# Reading a nanobody interface, one mutant at a time

Let's begin with a methionine. It sits on a helix of our target, a Microbacterium protein of the polyketide cyclase / dehydrase and lipid transport family, and offers its flexible, oily side chain to a nanobody. Every structure and outcome here is a prediction, with no experiment behind it.

Here is the target: MPRQYVDVVEHIDAPAEAVFDRINELGRFNDWNPFPTMDPTTVTSNEGPTSGVGSVFLYEGRRLGKGRMEITGTERPSRLDVAMTFWTPKPSTSDVVFSITPAAAGGVDVHWIVSGEVNVRTWIMGKLFLDKMLANTFLTGLGTLKTLVESEIA

And here is the starting nanobody, numbered sequentially along its chain: QLQLVESGGGLVQPGGSLRLSCEASGSTSRILSYAWYRQAPGKQRELVAWINVLGIPDYADSVKGRFTISRDNAKNTVYLQMNSLRPEDTAIYYCAALRPGRGGTPAHWGKGTPVTVSS

Backbone model:
Amino acid sequence: MPRQYVDVVEHIDAPAEAVFDRINELGRFNDWNPFPTMDPTTVTSNEGPTSGVGSVFLYEGRRLGKGRMEITGTERPSRLDVAMTFWTPKPSTSDVVFSITPAAAGGVDVHWIVSGEVNVRTWIMGKLFLDKMLANTFLTGLGTLKTLVESEIA
Amino acid sequence: QLQLVESGGGLVQPGGSLRLSCEASGSTSRILSYAWYRQAPGKQRELVAWINVLGIPDYADSVKGRFTISRDNAKNTVYLQMNSLRPEDTAIYYCAALRPGRGGTPAHWGKGTPVTVSS
């Protein structure tokens, strides 16, 4: 059974379509992607279309490791599915979901959900610190996305 | 609105030590790492050391084992302990802060602190 590593939420005062379209443009992921700023040795590139299913984001950094994200499914304006593959330090895969839902007071709530299987030992020793630190990192990324989208429609 | 102020540079003999400090003030939210870069005359600015929000440091091969980066989050201050200094370490040292939005390229720099290693 897959286990979630991360599930974070940010409120964005924008139409769901604006938020979706910004996430869907994976070619511009670095405008809000928090991870290259955690490892300044990181180089990135893109393959495939600039947005939508089949869009690929590639990265490699000395500490961040080597990995690949691919949009594998979309349901505009509410959901994007992204397959994440890591090669270093250890080969593994994770499922990434962006979920965009209307908020009662207006705007949308954007969930960034990352899940995958971990072995029991890694779960016990790493989960308490890794999940919290990663959650804060993902929240900083969503906060940047919020700023970008809200400024673009203002 | 974010300000980075470096201090601790100076003139030192080969084999000596210096400790650089970088104090961040103003808008410090969303900083995910701090880095030290250096630029010798006529050279490109190069990454020397960095430390991310998880406390994980890394170093250029040329300084590994001699330099130690650390941070004090309560003081918004980053340190670079430089030991066993060599003449090739002579440069202006810059503190940088990294936030999302530039793909890992620093958007915020200090003014630099000069370090001269000379006998």

Our methionine is target M38, met by binder L32 from CDR1 and by N52 and L54 from CDR2. Mutations are always in the binder, and each mutant is built on and compared with the best design so far, the template.

## L54→I

With L54→I, the predicted grip on the target loosens sharply. In CDR2, leucine rests against target M38 and M133, while isoleucine keeps only M133. Binder N52 also loses its hydrogen bond to the M38 backbone, so branching nearer the main chain may unsettle the loop.

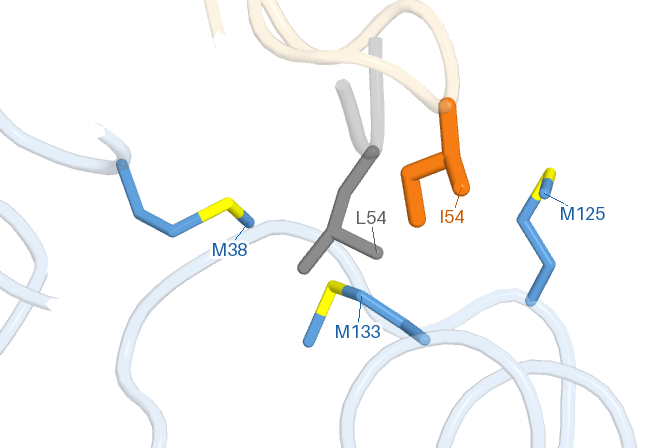
L54→I beside target M38, M125 and M133, with the old side chain gray, the new one orange and target residues blue. Only one of the repeated predictions is pictured each time, with dashes for its possible hydrogen bonds; the text follows the consensus of the predictions, so the two can differ.

## W50→K and G103→M

The W50→K, G103→M mutant is computed to have far lower affinity, and no reliable pose emerges. In the template, CDR2's W50 lies against target D39, P40 and R63. Lysine would swap that broad ring for a positive charge near arginine, though the CDR3 methionine may contribute.

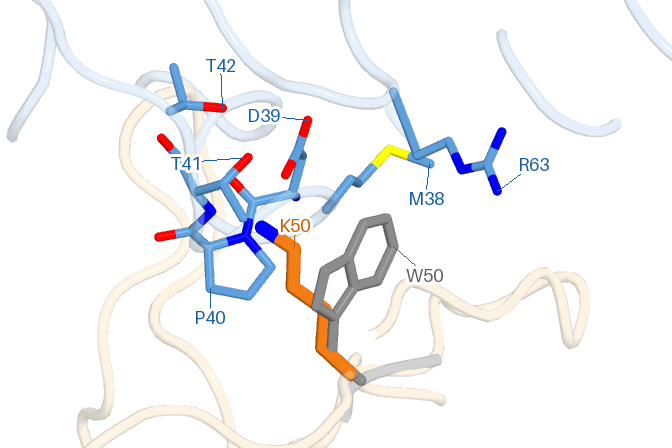
W50→K, overlaid on the template pose, near target D39, P40 and R63.

## P100→L

We can expect P100→L to make binding much weaker. This CDR3 proline nestles among target W32, P34, T140 and T144. The mutant cannot be placed with confidence, perhaps because the compact ring both fits there and stiffens the loop.

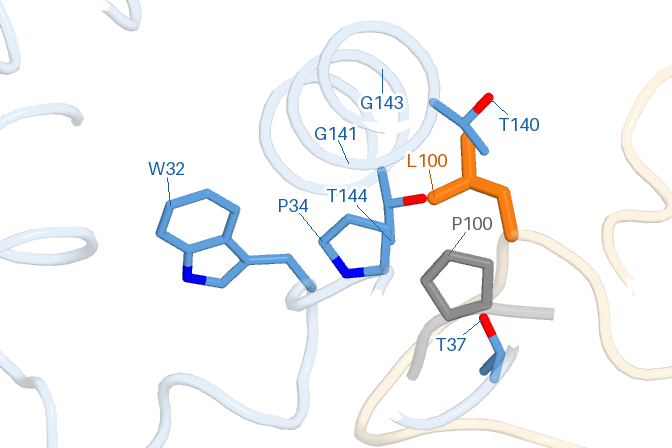
P100→L, overlaid on the template pose, among target W32, P34, T140 and T144.

## G101→R

The G101→R mutant is predicted to associate far less readily. The CDR3 glycine only grazes target N30, D31 and W32, yet arginine leaves the docking uncertain. The loop may need glycine's smallness or backbone freedom.

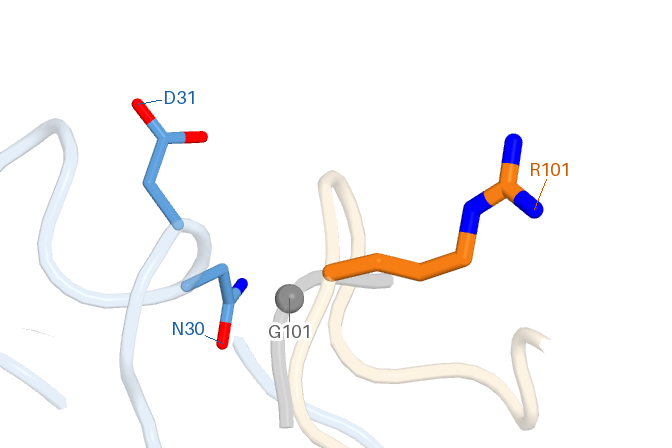
G101→R beside target N30 and D31.

## R30→H and R99→N

With R30→H and R99→N, predicted affinity falls steeply, and the pose is unresolved. In the template, CDR1's R30 hydrogen-bonds to target T147 and the G143 backbone, while CDR3's R99 skims target T37. We cannot say which mutation does the damage.

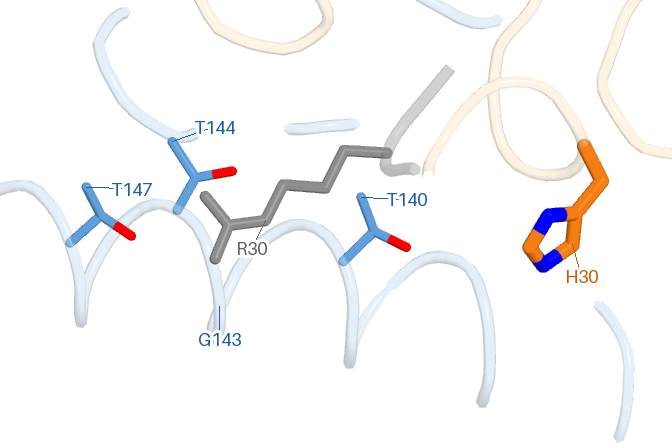
R30→H, overlaid on the template pose, near target T140, G143 and T147.

## R30→T and L54→R

The modelled grip of the R30→T, L54→R mutant is far looser, with no dependable pose. Threonine probably cannot reach the old partners of binder R30, and the new arginine brings charge toward nonpolar target M38 and M133. Either could matter.

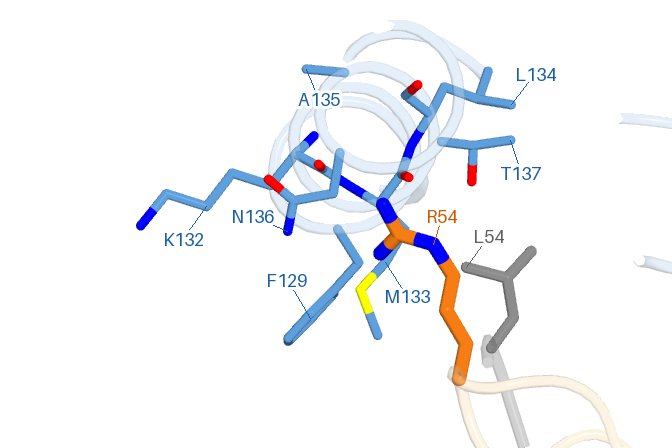
L54→R, overlaid on the template pose, near target F129, M133 and T137.

## R99→W

R99→W is predicted to lower affinity. Like arginine, tryptophan only brushes target T37, now adding a light touch on T144. Elsewhere, CDR2 gains contacts with target F129, M133 and R63, while binder R30 loses its hydrogen bonds. The bulky ring may shift how the nanobody sits.

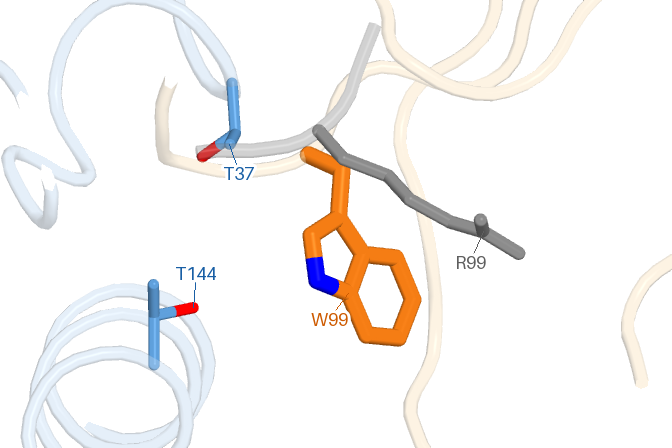
R99→W beside target T37 and T144.

## R30→S, W50→I and G103→Q

There is reason to expect much weaker binding from R30→S, W50→I and G103→Q. No convincing complex forms. Isoleucine is hydrophobic but may lack the flat surface that covers target P40 and R63, although the other mutations cloud that reading.

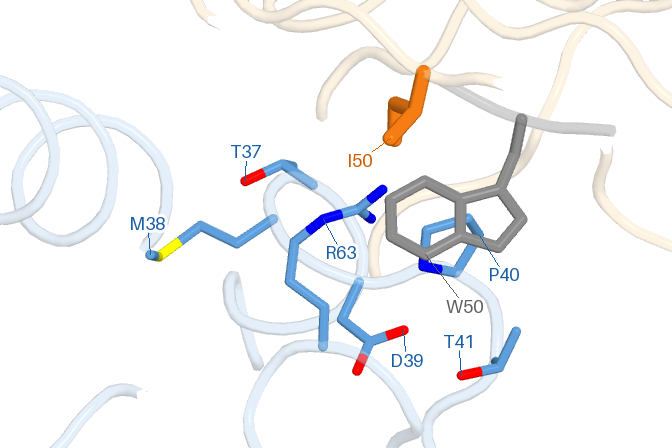
W50→I near target D39, P40 and R63.

## L32→F, S33→Y and D58→Y

With L32→F, S33→Y and D58→Y, the nanobody is modelled to associate far less readily, and its position is unclear. Binder L32 fits among target P34, T37, M38 and T140, and binder S33 hydrogen-bonds to the T37 backbone. Rings may crowd both, while losing D58 removes CDR2's salt bridges to target R62 and R63.

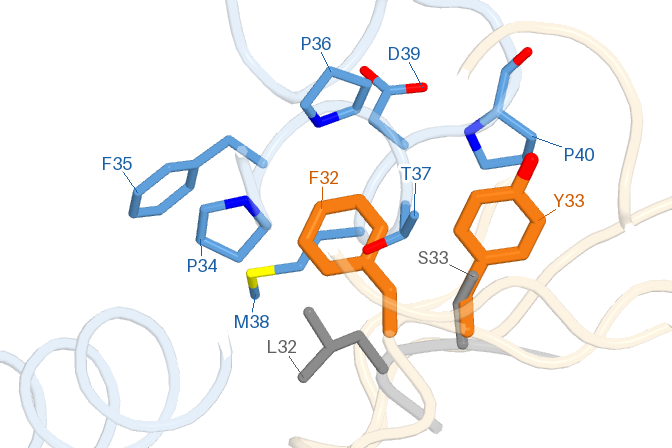
L32→F and S33→Y, overlaid on the template pose, near target P34, T37 and M38.

## W50→Q

Given W50→Q, affinity is expected to drop greatly. This time the tryptophan changes alone, and that is enough to lose a reliable pose. Its broad ring against target D39, P40 and R63 seems to be something a slim, polar glutamine cannot replace.

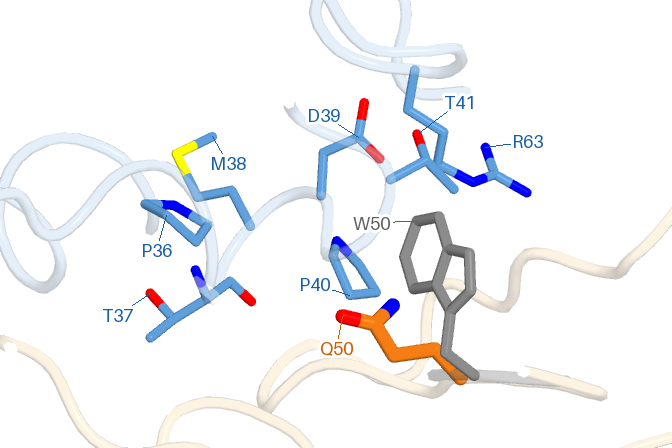
W50→Q near target D39, P40 and R63.

## L32→A, L98→I and G103→R

The computed grip slackens greatly with L32→A, L98→I and G103→R, leaving no trustworthy pose. Alanine could leave a gap beside target P34 and M38, isoleucine reshapes the CDR3 side chain touching target P40, and arginine adds bulk. Their effects cannot be separated.

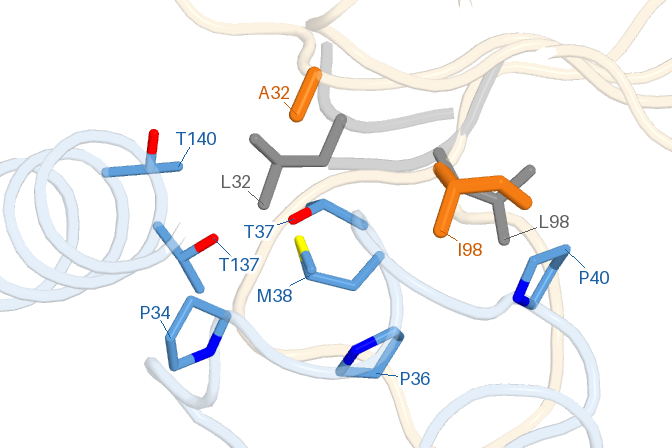
L32→A and L98→I near target P34, M38, P40 and T140.

## I56→D

I56→D is predicted to enhance affinity, and this mutant becomes the template. In CDR2, isoleucine leans on target R63, whereas aspartate hardly reaches it, though the opposite charges may attract. Over in CDR3, P100 picks up target T37 and G101 makes a backbone hydrogen bond with target D31, so the benefit could be indirect.

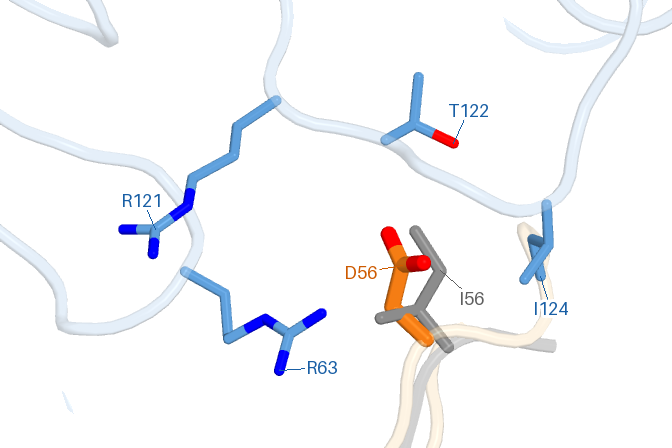
I56→D with target R63, R121, T122 and I124.

## L54→Y

We expect L54→Y to make binding much weaker. Leucine's packing against target M38 and M133 gives way to an uncertain pose. On this template, the larger ring may not find room.

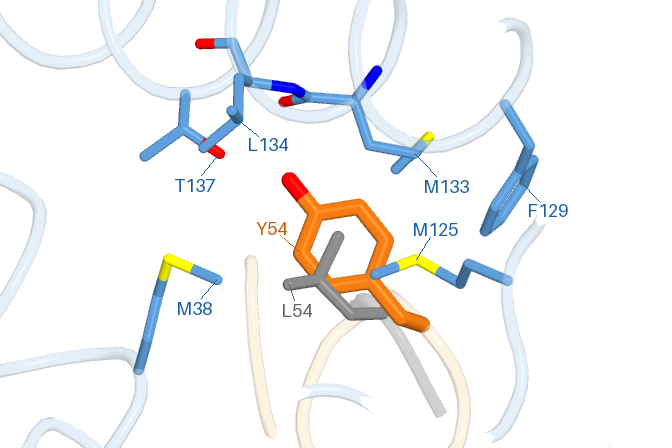
L54→Y, overlaid on the template pose, near target M38, M133 and T137.

## Y59→H, R102→I and T105→N

The Y59→H, R102→I, T105→N mutant is predicted to associate about as readily as the template, which stays. Position 59 keeps its backbone hydrogen bond to target R62, and 105 still touches target T37. At 102, isoleucine gives up a salt bridge to target E152 but removes a like charge near target R22 and meets target D31, plausibly an even trade.

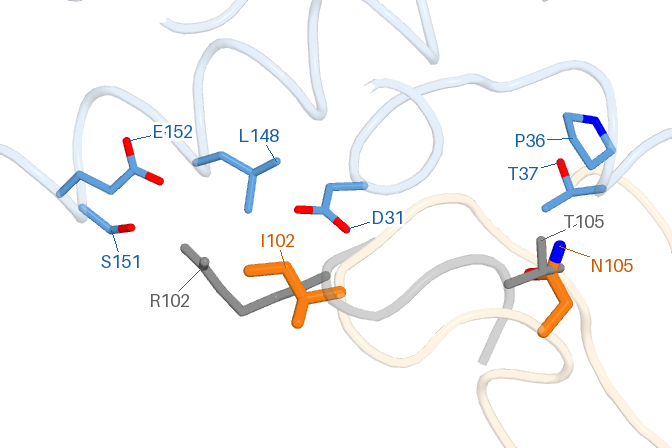
R102→I and T105→N near target D31, T37, L148 and E152.

## S33→F and W50→K

With S33→F and W50→K, computed affinity plunges, and no clear pose remains. Phenylalanine lacks serine's hydroxyl for bonding to the backbone of target T37, and lysine again removes the ring lying on target P40 and R63.

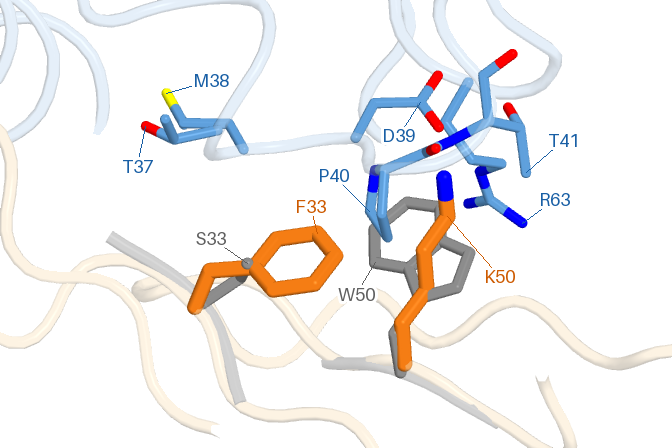
S33→F and W50→K, overlaid on the template pose, near target T37, P40 and R63.

## R30→S, P57→N and R99→S

The predicted grip tightens with R30→S, P57→N and R99→S, and all three join the template. Serine at 30 gives up the hydrogen bonds to target G143 and T147, and serine at 99 stays marginal. In CDR2, however, N57 gains a backbone hydrogen bond to target R63, while binder L32, V53 and L98 add packing on target T137, M38 and T37, respectively. Removing proline may free the backbone, but no mutation earns the credit alone.

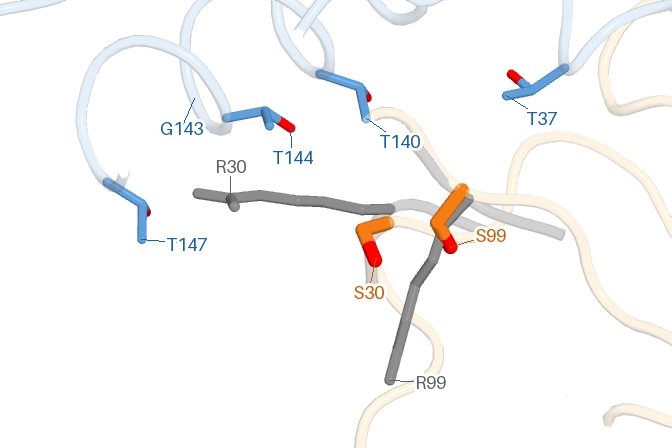
R30→S and R99→S near target T37, T140, G143 and T147.

## N52→W, L54→Q and G101→F

N52→W, L54→Q and G101→F are computed to cut affinity severely, with the docking left in doubt. Tryptophan probably forfeits the hydrogen bond to the backbone of target M38, glutamine is polar beside the methionines, and phenylalanine may crowd CDR3.

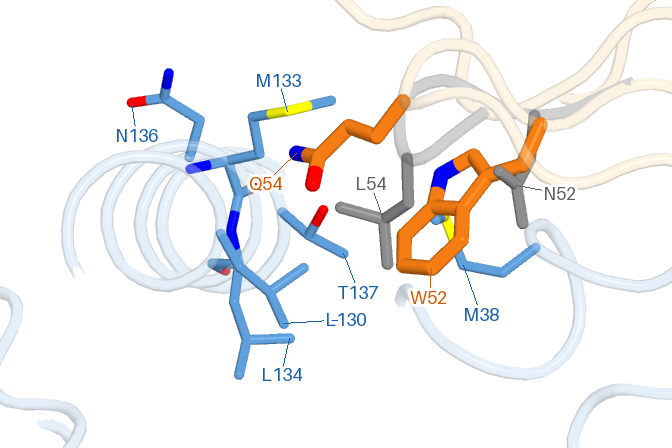
N52→W and L54→Q, overlaid on the template pose, near target M38, M133 and T137.

## L54→Y and D56→I

There is reason to expect stronger binding from L54→Y with D56→I, and both are kept. Tyrosine retains the packing on target M38 and M133 and adds hydrogen bonds to target N136, T137 and the M133 and T137 backbones. Aspartate at 56, which in this template forms a salt bridge with target R63, gives way to isoleucine packing there. Recall that the same tyrosine fares badly earlier: its fit apparently depends on I56, on the intervening mutations, or on both.

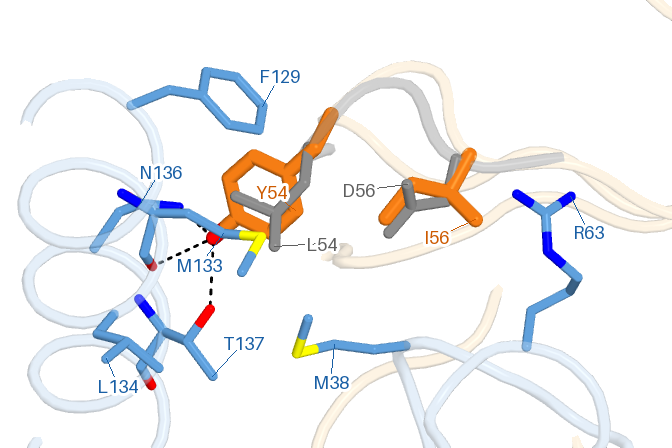
L54→Y and D56→I near target M38, R63, M133, N136 and T137.

## R30→S, L54→Y, P57→N and R99→S together

That mutant is our best overall. With position 56 back to isoleucine, it differs from the start by these four mutations, and it is predicted to bind far better, through a confidently modelled interface.

Here is its sequence: QLQLVESGGGLVQPGGSLRLSCEASGSTSSILSYAWYRQAPGKQRELVAWINVYGINDYADSVKGRFTISRDNAKNTVYLQMNSLRPEDTAIYYCAALSPGRGGTPAHWGKGTPVTVSS

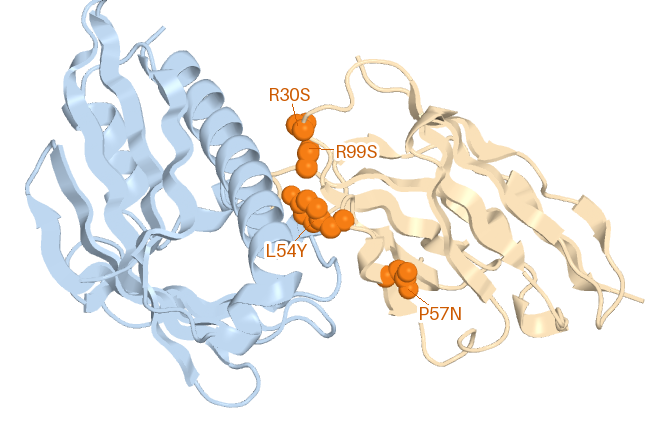
The whole final complex, with the target pale blue, the binder pale orange and side chains that differ from the start as orange spheres.

So what does this target want? Around target P34, T37 and M38, the predictions favor a binder with medium-sized, nonpolar L32, compact P100, and small polar S33 and N52 bonding to the target backbone. Over target P40, they favor the broad ring of binder W50, alongside L47 and L98. Target R62 pairs with acidic binder D58 and D61, and target R63 meets binder I56 and the N57 backbone.

At binder position 54, the predictions favor leucine or, in the final setting, a tyrosine that both packs and hydrogen-bonds. Serines serve at 30 and 99, at least together with N57. They disfavor isoleucine at 54, tryptophan at 99, and every tested replacement of W50, P100 or G101. And they caution us against judging a side chain at 54 apart from the rest of its template.